# A minibinder on the helical face of a MerR family regulator

The binder covered a largely helical surface on a MerR family transcriptional regulator from Pseudomonadota. Leucines, an isoleucine and a phenylalanine made this surface mostly hydrophobic, with threonines and charged side chains among and around them.

Target sequence: MATTPNFLDNALAELLDEQARLTLDDLARSCCMAPGWVIERLEAGLLHGEQAGGHWQFTSATVVRARRLARLESTFDADPELAALTADLIEEVSALRQRLHQLEARLGLMP

Starting binder, 65 residues in three helices: SREVREVAALARATGTKIGEKLARAIERGERELDEAADRLGEEEHREKMANFRGLLRYLYRTLTA

In silico complex, binder last:
Amino acid sequence: MATTPNFLDNALAELLDEQARLTLDDLARSCCMAPGWVIERLEAGLLHGEQAGGHWQFTSATVVRARRLARLESTFDADPELAALTADLIEEVSALRQRLHQLEARLGLMP
Amino acid sequence: SREVREVAALARATGTKIGEKLARAIERGERELDEAADRLGEEEHREKMANFRGLLRYLYRTLTA
């Protein structure tokens, strides 16, 4: 392999995704929930966002997490904290698998 | 129950703090549902147990996939 995607190219793609900023209304619509549902999870520390000038801003990663929380709560009637722990574990496992894949690419151990 | 033990073990096997927190949360959730059996109506208890077991199966599939 003369060229493999390097870590910087992947990191830039992630930064571009993370630079997308959504409003509270955008996030709520994306997970088919009322804005109050989102606010409750922000106050409980189960979702994270930034406040700037009295407005909430969220990244695309937060959209993925919020949709997962909504699905878990609706499918299993899971309480919000249990849904959040489940999301935390899935995110941790996904991140670890991603890092392992990137390391294997750098060392030439790609399957 | 066996399902709780299996899923808790899988969560702990990740070797993460999150895995340990999740294992403890599902063990606590089972105890709370068992303790609530007399307080809840029989239909409500059955529904909550079914939802809990559904979540356990989801976690099992996710962690073993």

On the target, Leu72, Phe76 and Leu82 formed a patch beside a loop carrying Asp77 and Asp79. The site continued along a helix through Leu85, Thr86, Leu89 and Ile90, bordered by Asp88 and Glu92. The binder's third helix ran from the Phe76 patch to Ile90, while its second lay against Leu85 and Leu89.

All structures and binding outcomes here were computed, and none was measured. A script chose the substitutions and made each mutant from the best design so far, which I call the template.

## The rim near the acidic loop

Predicted affinity following G29N and E47V turned out higher than that of the starting design. Gly29, in the binder's second helix, had no consistent contact, whereas Asn29 grazed the target's Asp79 and Leu82. Binder position 47 made no lasting contact as either glutamate or valine. Removing a negative charge may have suited this acidic site, but the contacts did not explain the gain or assign it to either substitution. Both were carried forward.

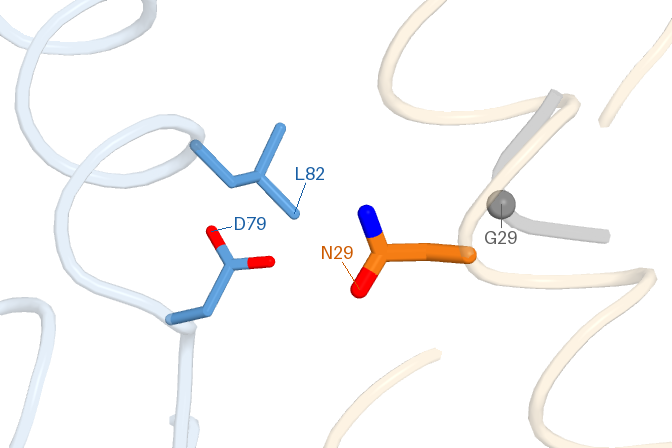
G29N, with the old residue in gray, the new one in orange and the target's Asp79 and Leu82 in blue. Dashes in these pictures mark polar contacts in a single prediction; a bond that most other predictions lack is treated as absent in the text.

## The patch around the target's Phe76

With the template as the baseline, F52E and L55V sharply lowered predicted affinity. The binder's Phe52 had brushed the target's Phe76, and its Leu55 had rested against Phe76 and Leu82. The mutant could not be placed reliably, so there were no new contacts to read. A shorter side chain and a nearby charge could each have weakened this hydrophobic patch. The template stayed as it was.

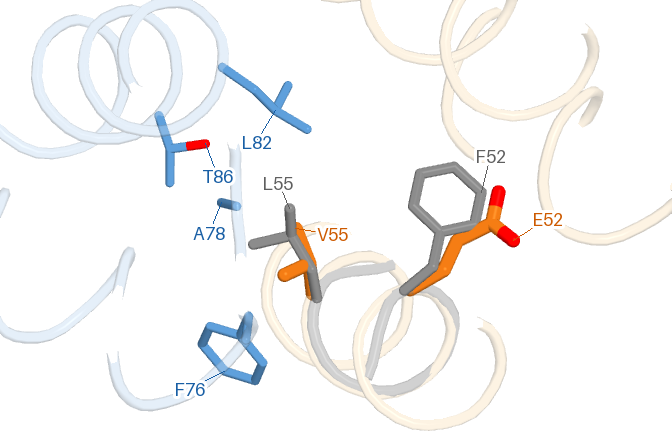
L55V and F52E laid onto the template's pose, with the target's Phe76, Ala78, Leu82 and Thr86.

K48R and L55I made the binder a much poorer partner in the prediction, and neither was kept. In the template, Lys48 formed a salt bridge with the target's Asp77, but the mutant had no dependable binding position. Both substitutions were chemically conservative. Isoleucine, however, branches next to the backbone as valine does, so I suspected that shape mattered at binder position 55, although the arginine could not be excluded.

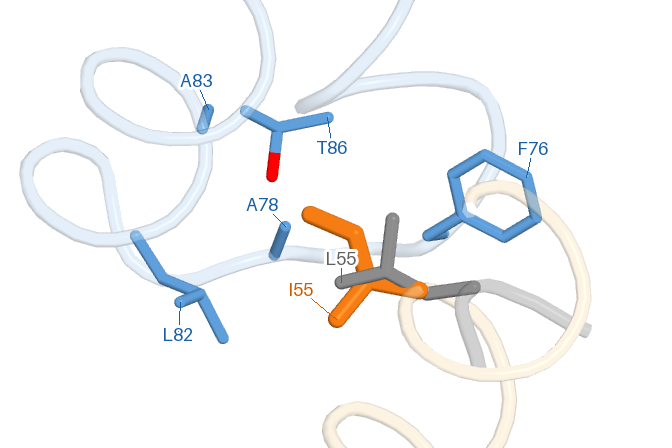
L55I among the target's Phe76, Ala78, Leu82, Ala83 and Thr86.

Once given L55F and Y60H, the binder was expected to hold the target more strongly. Its Phe55 kept leucine's contacts with the target's Phe76 and Leu82 and also reached Leu72, while neither tyrosine nor histidine at binder position 60 engaged the target steadily. An aromatic ring plausibly suited the nonpolar patch, but the pair left the source of the gain open. Both substitutions entered the template.

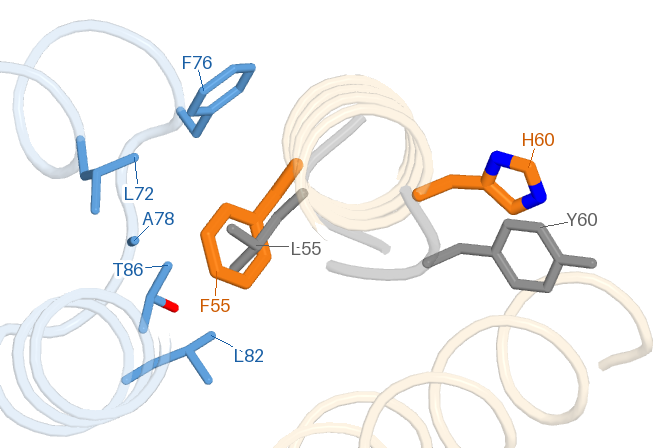
L55F and Y60H, with the target's Leu72, Phe76, Ala78, Leu82 and Thr86.

## Across the target's Phe76, Leu85 and Thr86

With K21I and N51L, the mutant ranked far below the template in predicted binding. Binder residue 21 lay against the target's Leu85 as either lysine or isoleucine. The binder's Asn51 had sat firmly on Phe76, whereas Leu51 only skimmed the target's Thr75, Phe76 and Asp77, and binder Leu59 lost its contact with Thr86. The added hydrophobic surface apparently bought no better packing, and the pair was dropped.

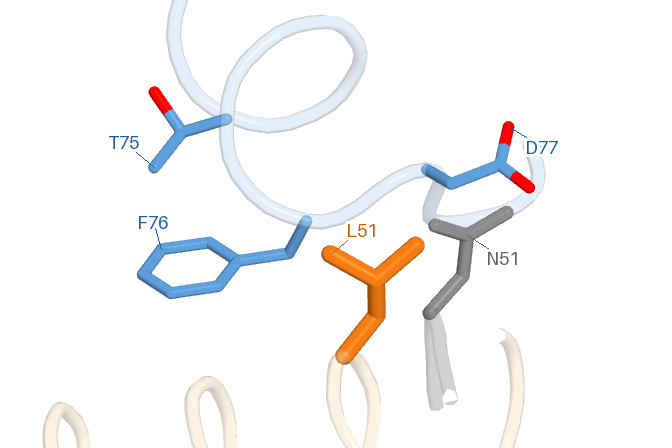
N51L beside the target's Thr75, Phe76 and Asp77.

Carrying N51D and L59F, the modelled complex appeared much less stable than the template's. The binder's Asp51 still touched the target's Phe76, but now put a negative charge close to Asp77. Its Phe59 kept leucine's contact with the target's Thr86 and added Leu89, and its Leu63 gained contacts too. Charge repulsion or the ring's bulk may have outweighed those additions. Neither substitution was retained.

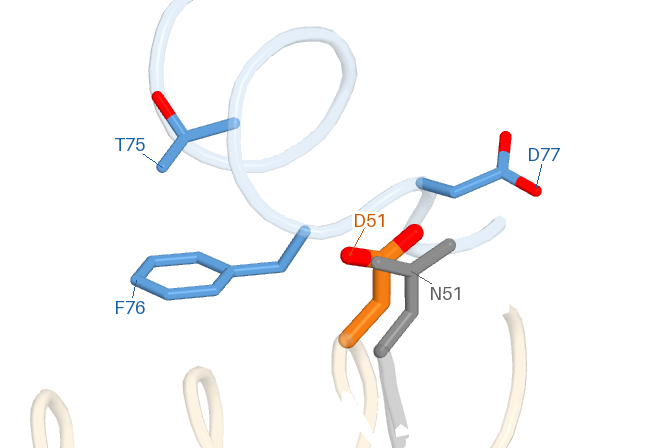
N51D with the target's Thr75, Phe76 and Asp77.

Computed affinity after A11V and L59Y came out far lower, leaving the template in place. In the binder's first helix, Val11 pressed on the target's Leu89, which alanine had hardly reached. Binder Tyr59 stayed against the target's Thr86 and added a hydrogen bond to it. These contacts looked favorable and did not account for the loss, though larger side chains might have strained an already close fit.

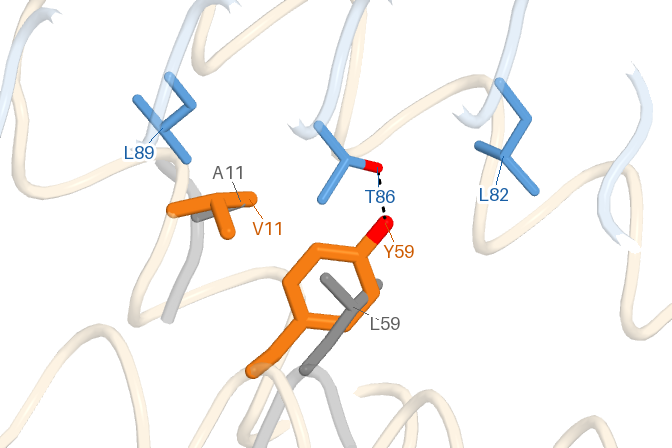
L59Y and A11V near the target's Leu82, Thr86 and Leu89.

Relative to the template, K21I and G54F greatly reduced predicted affinity and were discarded. The binder's Ile21 again preserved the contact with the target's Leu85, and its Phe54 only grazed Phe76, as glycine had. The ring thus added bulk with little new packing. K21I had now appeared in two poor mutants, which cast suspicion on it, but each time with a partner that could have been responsible.

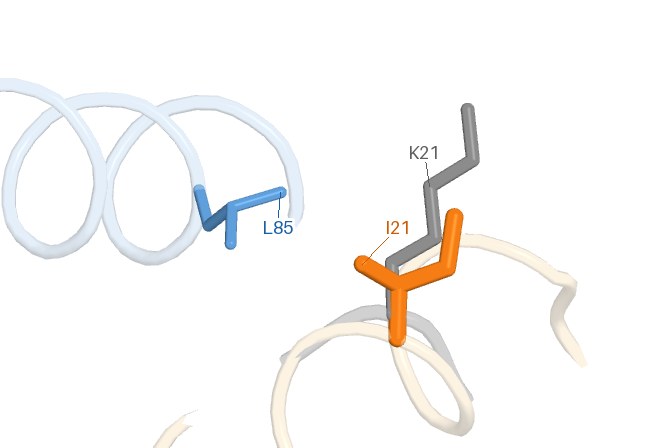
K21I against the target's Leu85.

## The edge at the target's Asp88 and Glu92

I18P made the binder a better partner in the prediction and was carried forward. Ile18, near the start of the binder's second helix, had touched the target's Asp88, Leu89 and Glu92; proline kept Asp88 and Leu89. Binder Thr14 gained a contact with the target's Val93, while the salt bridge from binder Lys48 to Asp77 and a backbone hydrogen bond from binder Ala65 to Arg97 disappeared. Proline is often comfortable in a helix's first turn and may have let this corner settle differently.

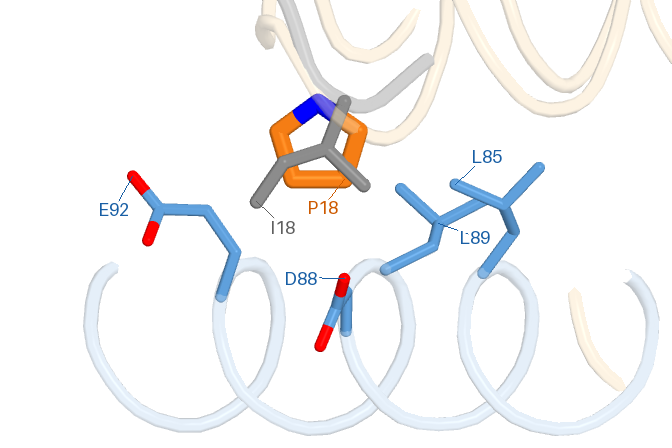
I18P with the target's Leu85, Asp88, Leu89 and Glu92.

## The face of the binder's third helix

Given L59K alone, the binder was expected to hold the target far less strongly, so its Leu59 stayed. That leucine had rested on the target's Thr86, and the mutant yielded no trustworthy arrangement of the complex. Lysine probably brought a charge into a sheltered, largely nonpolar part of the interface, where it would be costly to strip away its water.

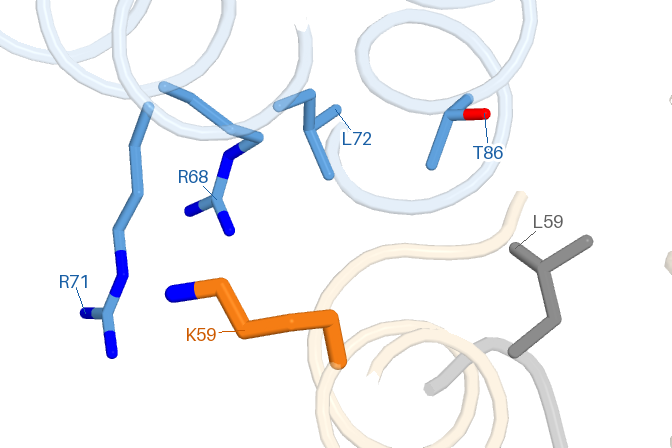
L59K laid onto the template's pose, with the target's Arg68, Arg71, Leu72 and Thr86.

With the reversion F55L, the mutant ranked alongside the template in predicted binding. Leucine covered the target's Phe76 and Leu82, just as phenylalanine did in this template, and the binder's Asn51 and Tyr58 picked up the target's Asp77 and Ile90, respectively. The ring was therefore dispensable in this background, a reason not to credit it alone for the earlier gain. The template kept Phe55.

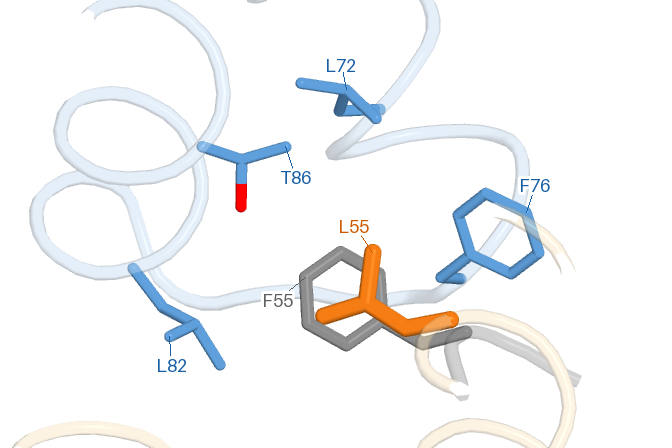
F55L among the target's Leu72, Phe76, Leu82 and Thr86.

Carrying G54W and Y58E, the computed complex looked far less stable, and the pair was set aside. The binder's Trp54 lay on the target's Thr75 and Phe76, much more contact than glycine had made. Its Glu58 kept Phe76 but lost tyrosine's contact with Leu72, and its Leu59 came away from Thr86. Replacing an aromatic ring with a carboxylate beside hydrophobic residues seemed a likely cost, although tryptophan could also have disturbed the fit.

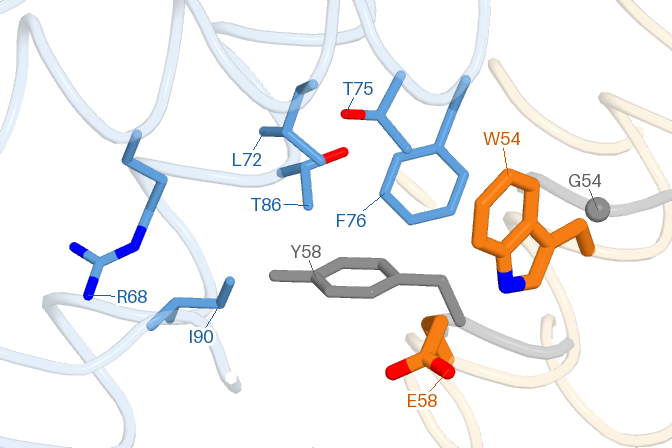
Y58E and G54W, with target residues including Leu72, Thr75, Phe76 and Ile90.

## The acidic edge and the hydrophobic center

Predicted affinity following P18Y and N51L turned out much lower, and the template was unchanged. Binder Tyr18 retained proline's contacts with the target's Asp88 and Leu89 and added Glu92, while binder Leu51 sat on Phe76 as asparagine had. The contacts offered no clear cause. Every mutant that replaced Asn51 had fared badly, though none had changed that residue alone.

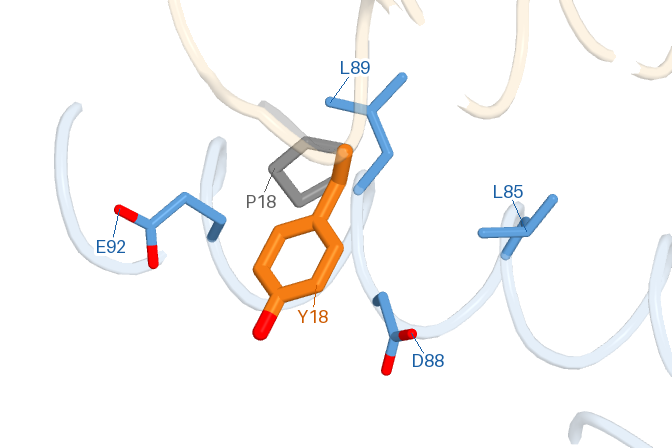
P18Y beside the target's Leu85, Asp88, Leu89 and Glu92.

Compared with the template, F55W lowered computed affinity and was not adopted. Tryptophan still covered the target's Phe76 and Leu82 and formed a hydrogen bond to Thr86, but the binder's Leu59 lost its own contact with that threonine. I read this as a ring somewhat too large for the space, gaining a polar interaction at the expense of its neighbor's packing.

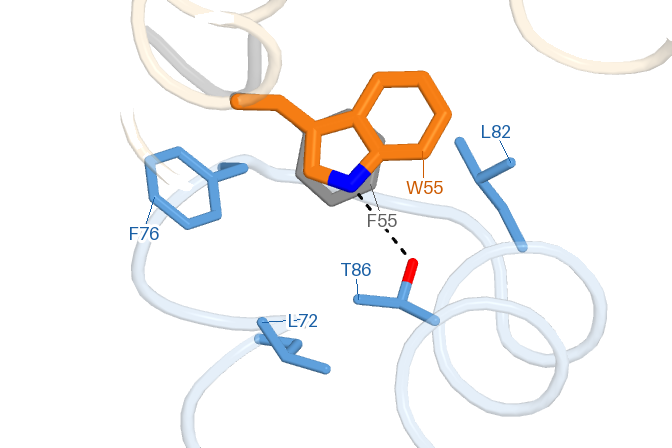
F55W with the target's Leu72, Phe76, Leu82 and Thr86.

P18K left predicted binding about the same. Lysine kept the contacts with the target's Asp88 and Leu89, reached Glu92 and formed a salt bridge with Asp88. A positive charge suited this acidic edge, but exposed salt bridges often contribute little because water competes for both partners. Proline was evidently not the only workable choice at binder position 18, though it remained in the template.

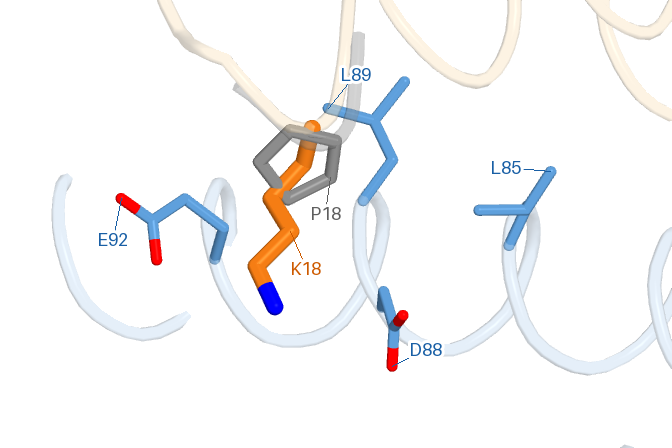
P18K near the target's Leu85, Asp88, Leu89 and Glu92.

## Around the target's Leu82 and Leu89

With N29T and F55L introduced, the binder was expected to hold the target about as strongly as before. Its Thr29 brushed the target's Leu82 without asparagine's light touch on Asp79, and its Leu55 again covered Phe76 and Leu82. Since F55L alone had been neutral, the threonine appeared to be tolerated as well, suggesting that the Asp79 contact mattered little. Neither substitution was taken up.

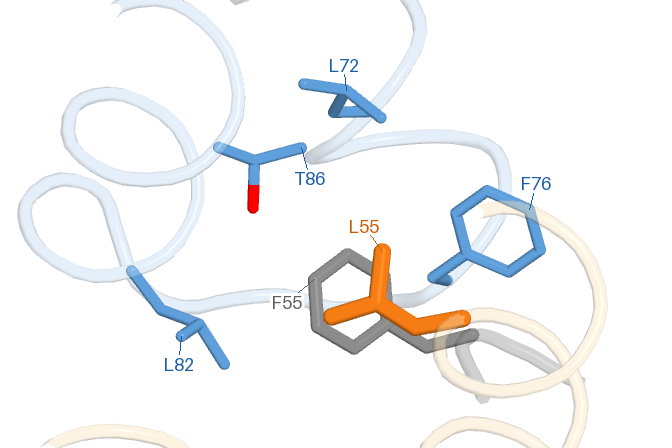
F55L beside the target's Leu72, Phe76, Leu82 and Thr86.

With I26S and L63E, the mutant ranked below the template in predicted binding and did not replace it. Binder residue 26 grazed the target's Leu82 before and after, and binder Glu63 lay against Leu89 as leucine had, while the binder's Thr14 lost Val93. Both substitutions put polar groups opposite target leucines, a plausible penalty even where contact persisted. Their separate shares could not be told apart.

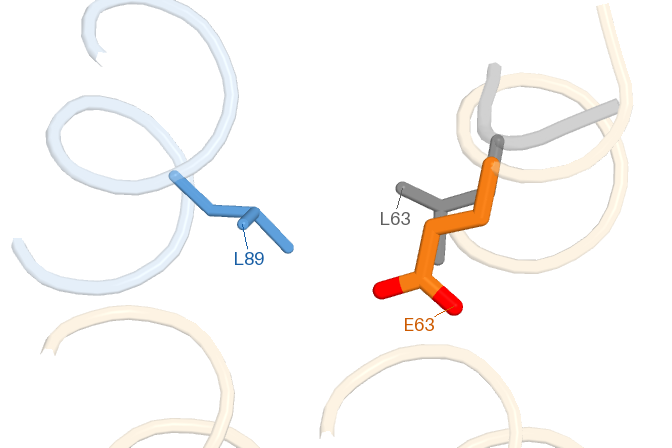
L63E against the target's Leu89.

Carrying G19V and F55I, the modelled complex appeared far less stable, and both were rejected. The binder's Gly19 had lightly touched the target's Leu89, and its Phe55 had covered Phe76 and Leu82; the mutant could not be positioned with any certainty. Valine may have crowded the space left by glycine, and the result again fitted a poor tolerance for branching near the backbone at binder position 55.

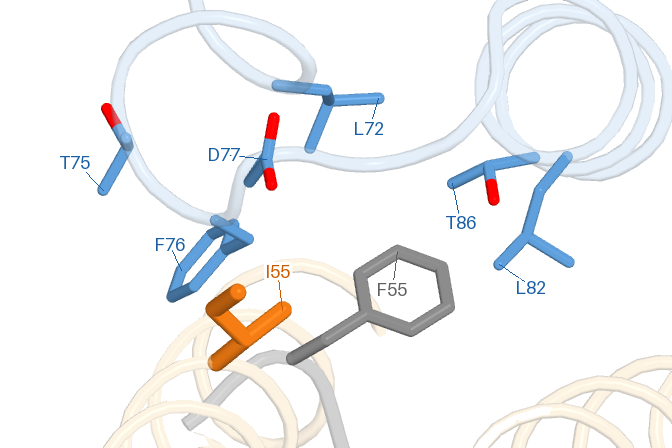
F55I laid onto the template's pose, with target residues including Leu72, Phe76, Leu82 and Thr86.

## The interface as a whole

The best design was the template established by I18P, which also carried G29N, E47V, L55F and Y60H. It ranked far above the starting binder in predicted binding, and its interface was modelled with confidence.

Final sequence: SREVREVAALARATGTKPGEKLARAIERNERELDEAADRLGEEEHRVKMANFRGFLRYLHRTLTA

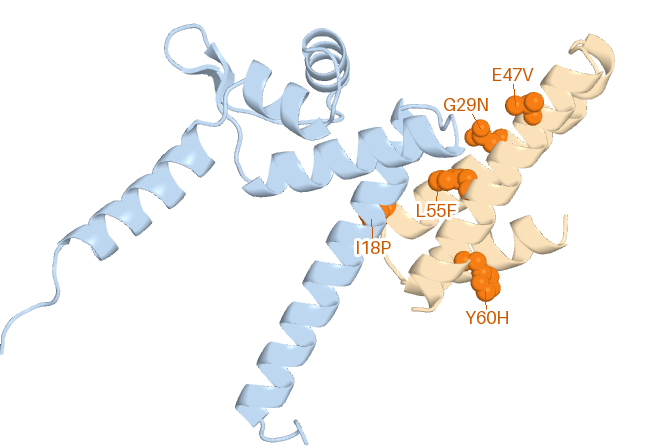
The whole final complex, with the target in pale blue, the binder in pale orange and the side chains that differ from the start as orange spheres.

The predictions favored a closely fitted, mostly hydrophobic face on the binder's third helix. Position 55 covered the target's Phe76 and Leu82 about equally well as phenylalanine or leucine. Binder Tyr58 lay on Leu72 and Phe76, binder Leu59 on Thr86, binder Thr62 on Ile90 and binder Leu63 on Leu89. At binder position 51, between the target's Phe76 and its acidic loop, neutral, polar asparagine remained the safest choice.

Along the other side, binder Lys21 and Leu22 covered the target's Leu85, binder Thr14 met Leu89 and Val93, and binder Thr16 met Glu92. At binder position 18 the predictions preferred proline to isoleucine, with lysine doing about as well as proline.

The clearest things to avoid in the binder were lysine at 59 and, less severely, tryptophan at 55, since each was tested alone. Paired substitutions argued more tentatively against valine or isoleucine at 55, aromatic rings at 59, isoleucine at 21, glutamate at 52, 58 or 63, and larger residues in place of Gly19 or Gly54. Overall, the predictions favored nonpolar side chains of matching size and shape in the center, with charge kept to the rim, and extra bulk or an added hydrogen bond was no assurance of a better design.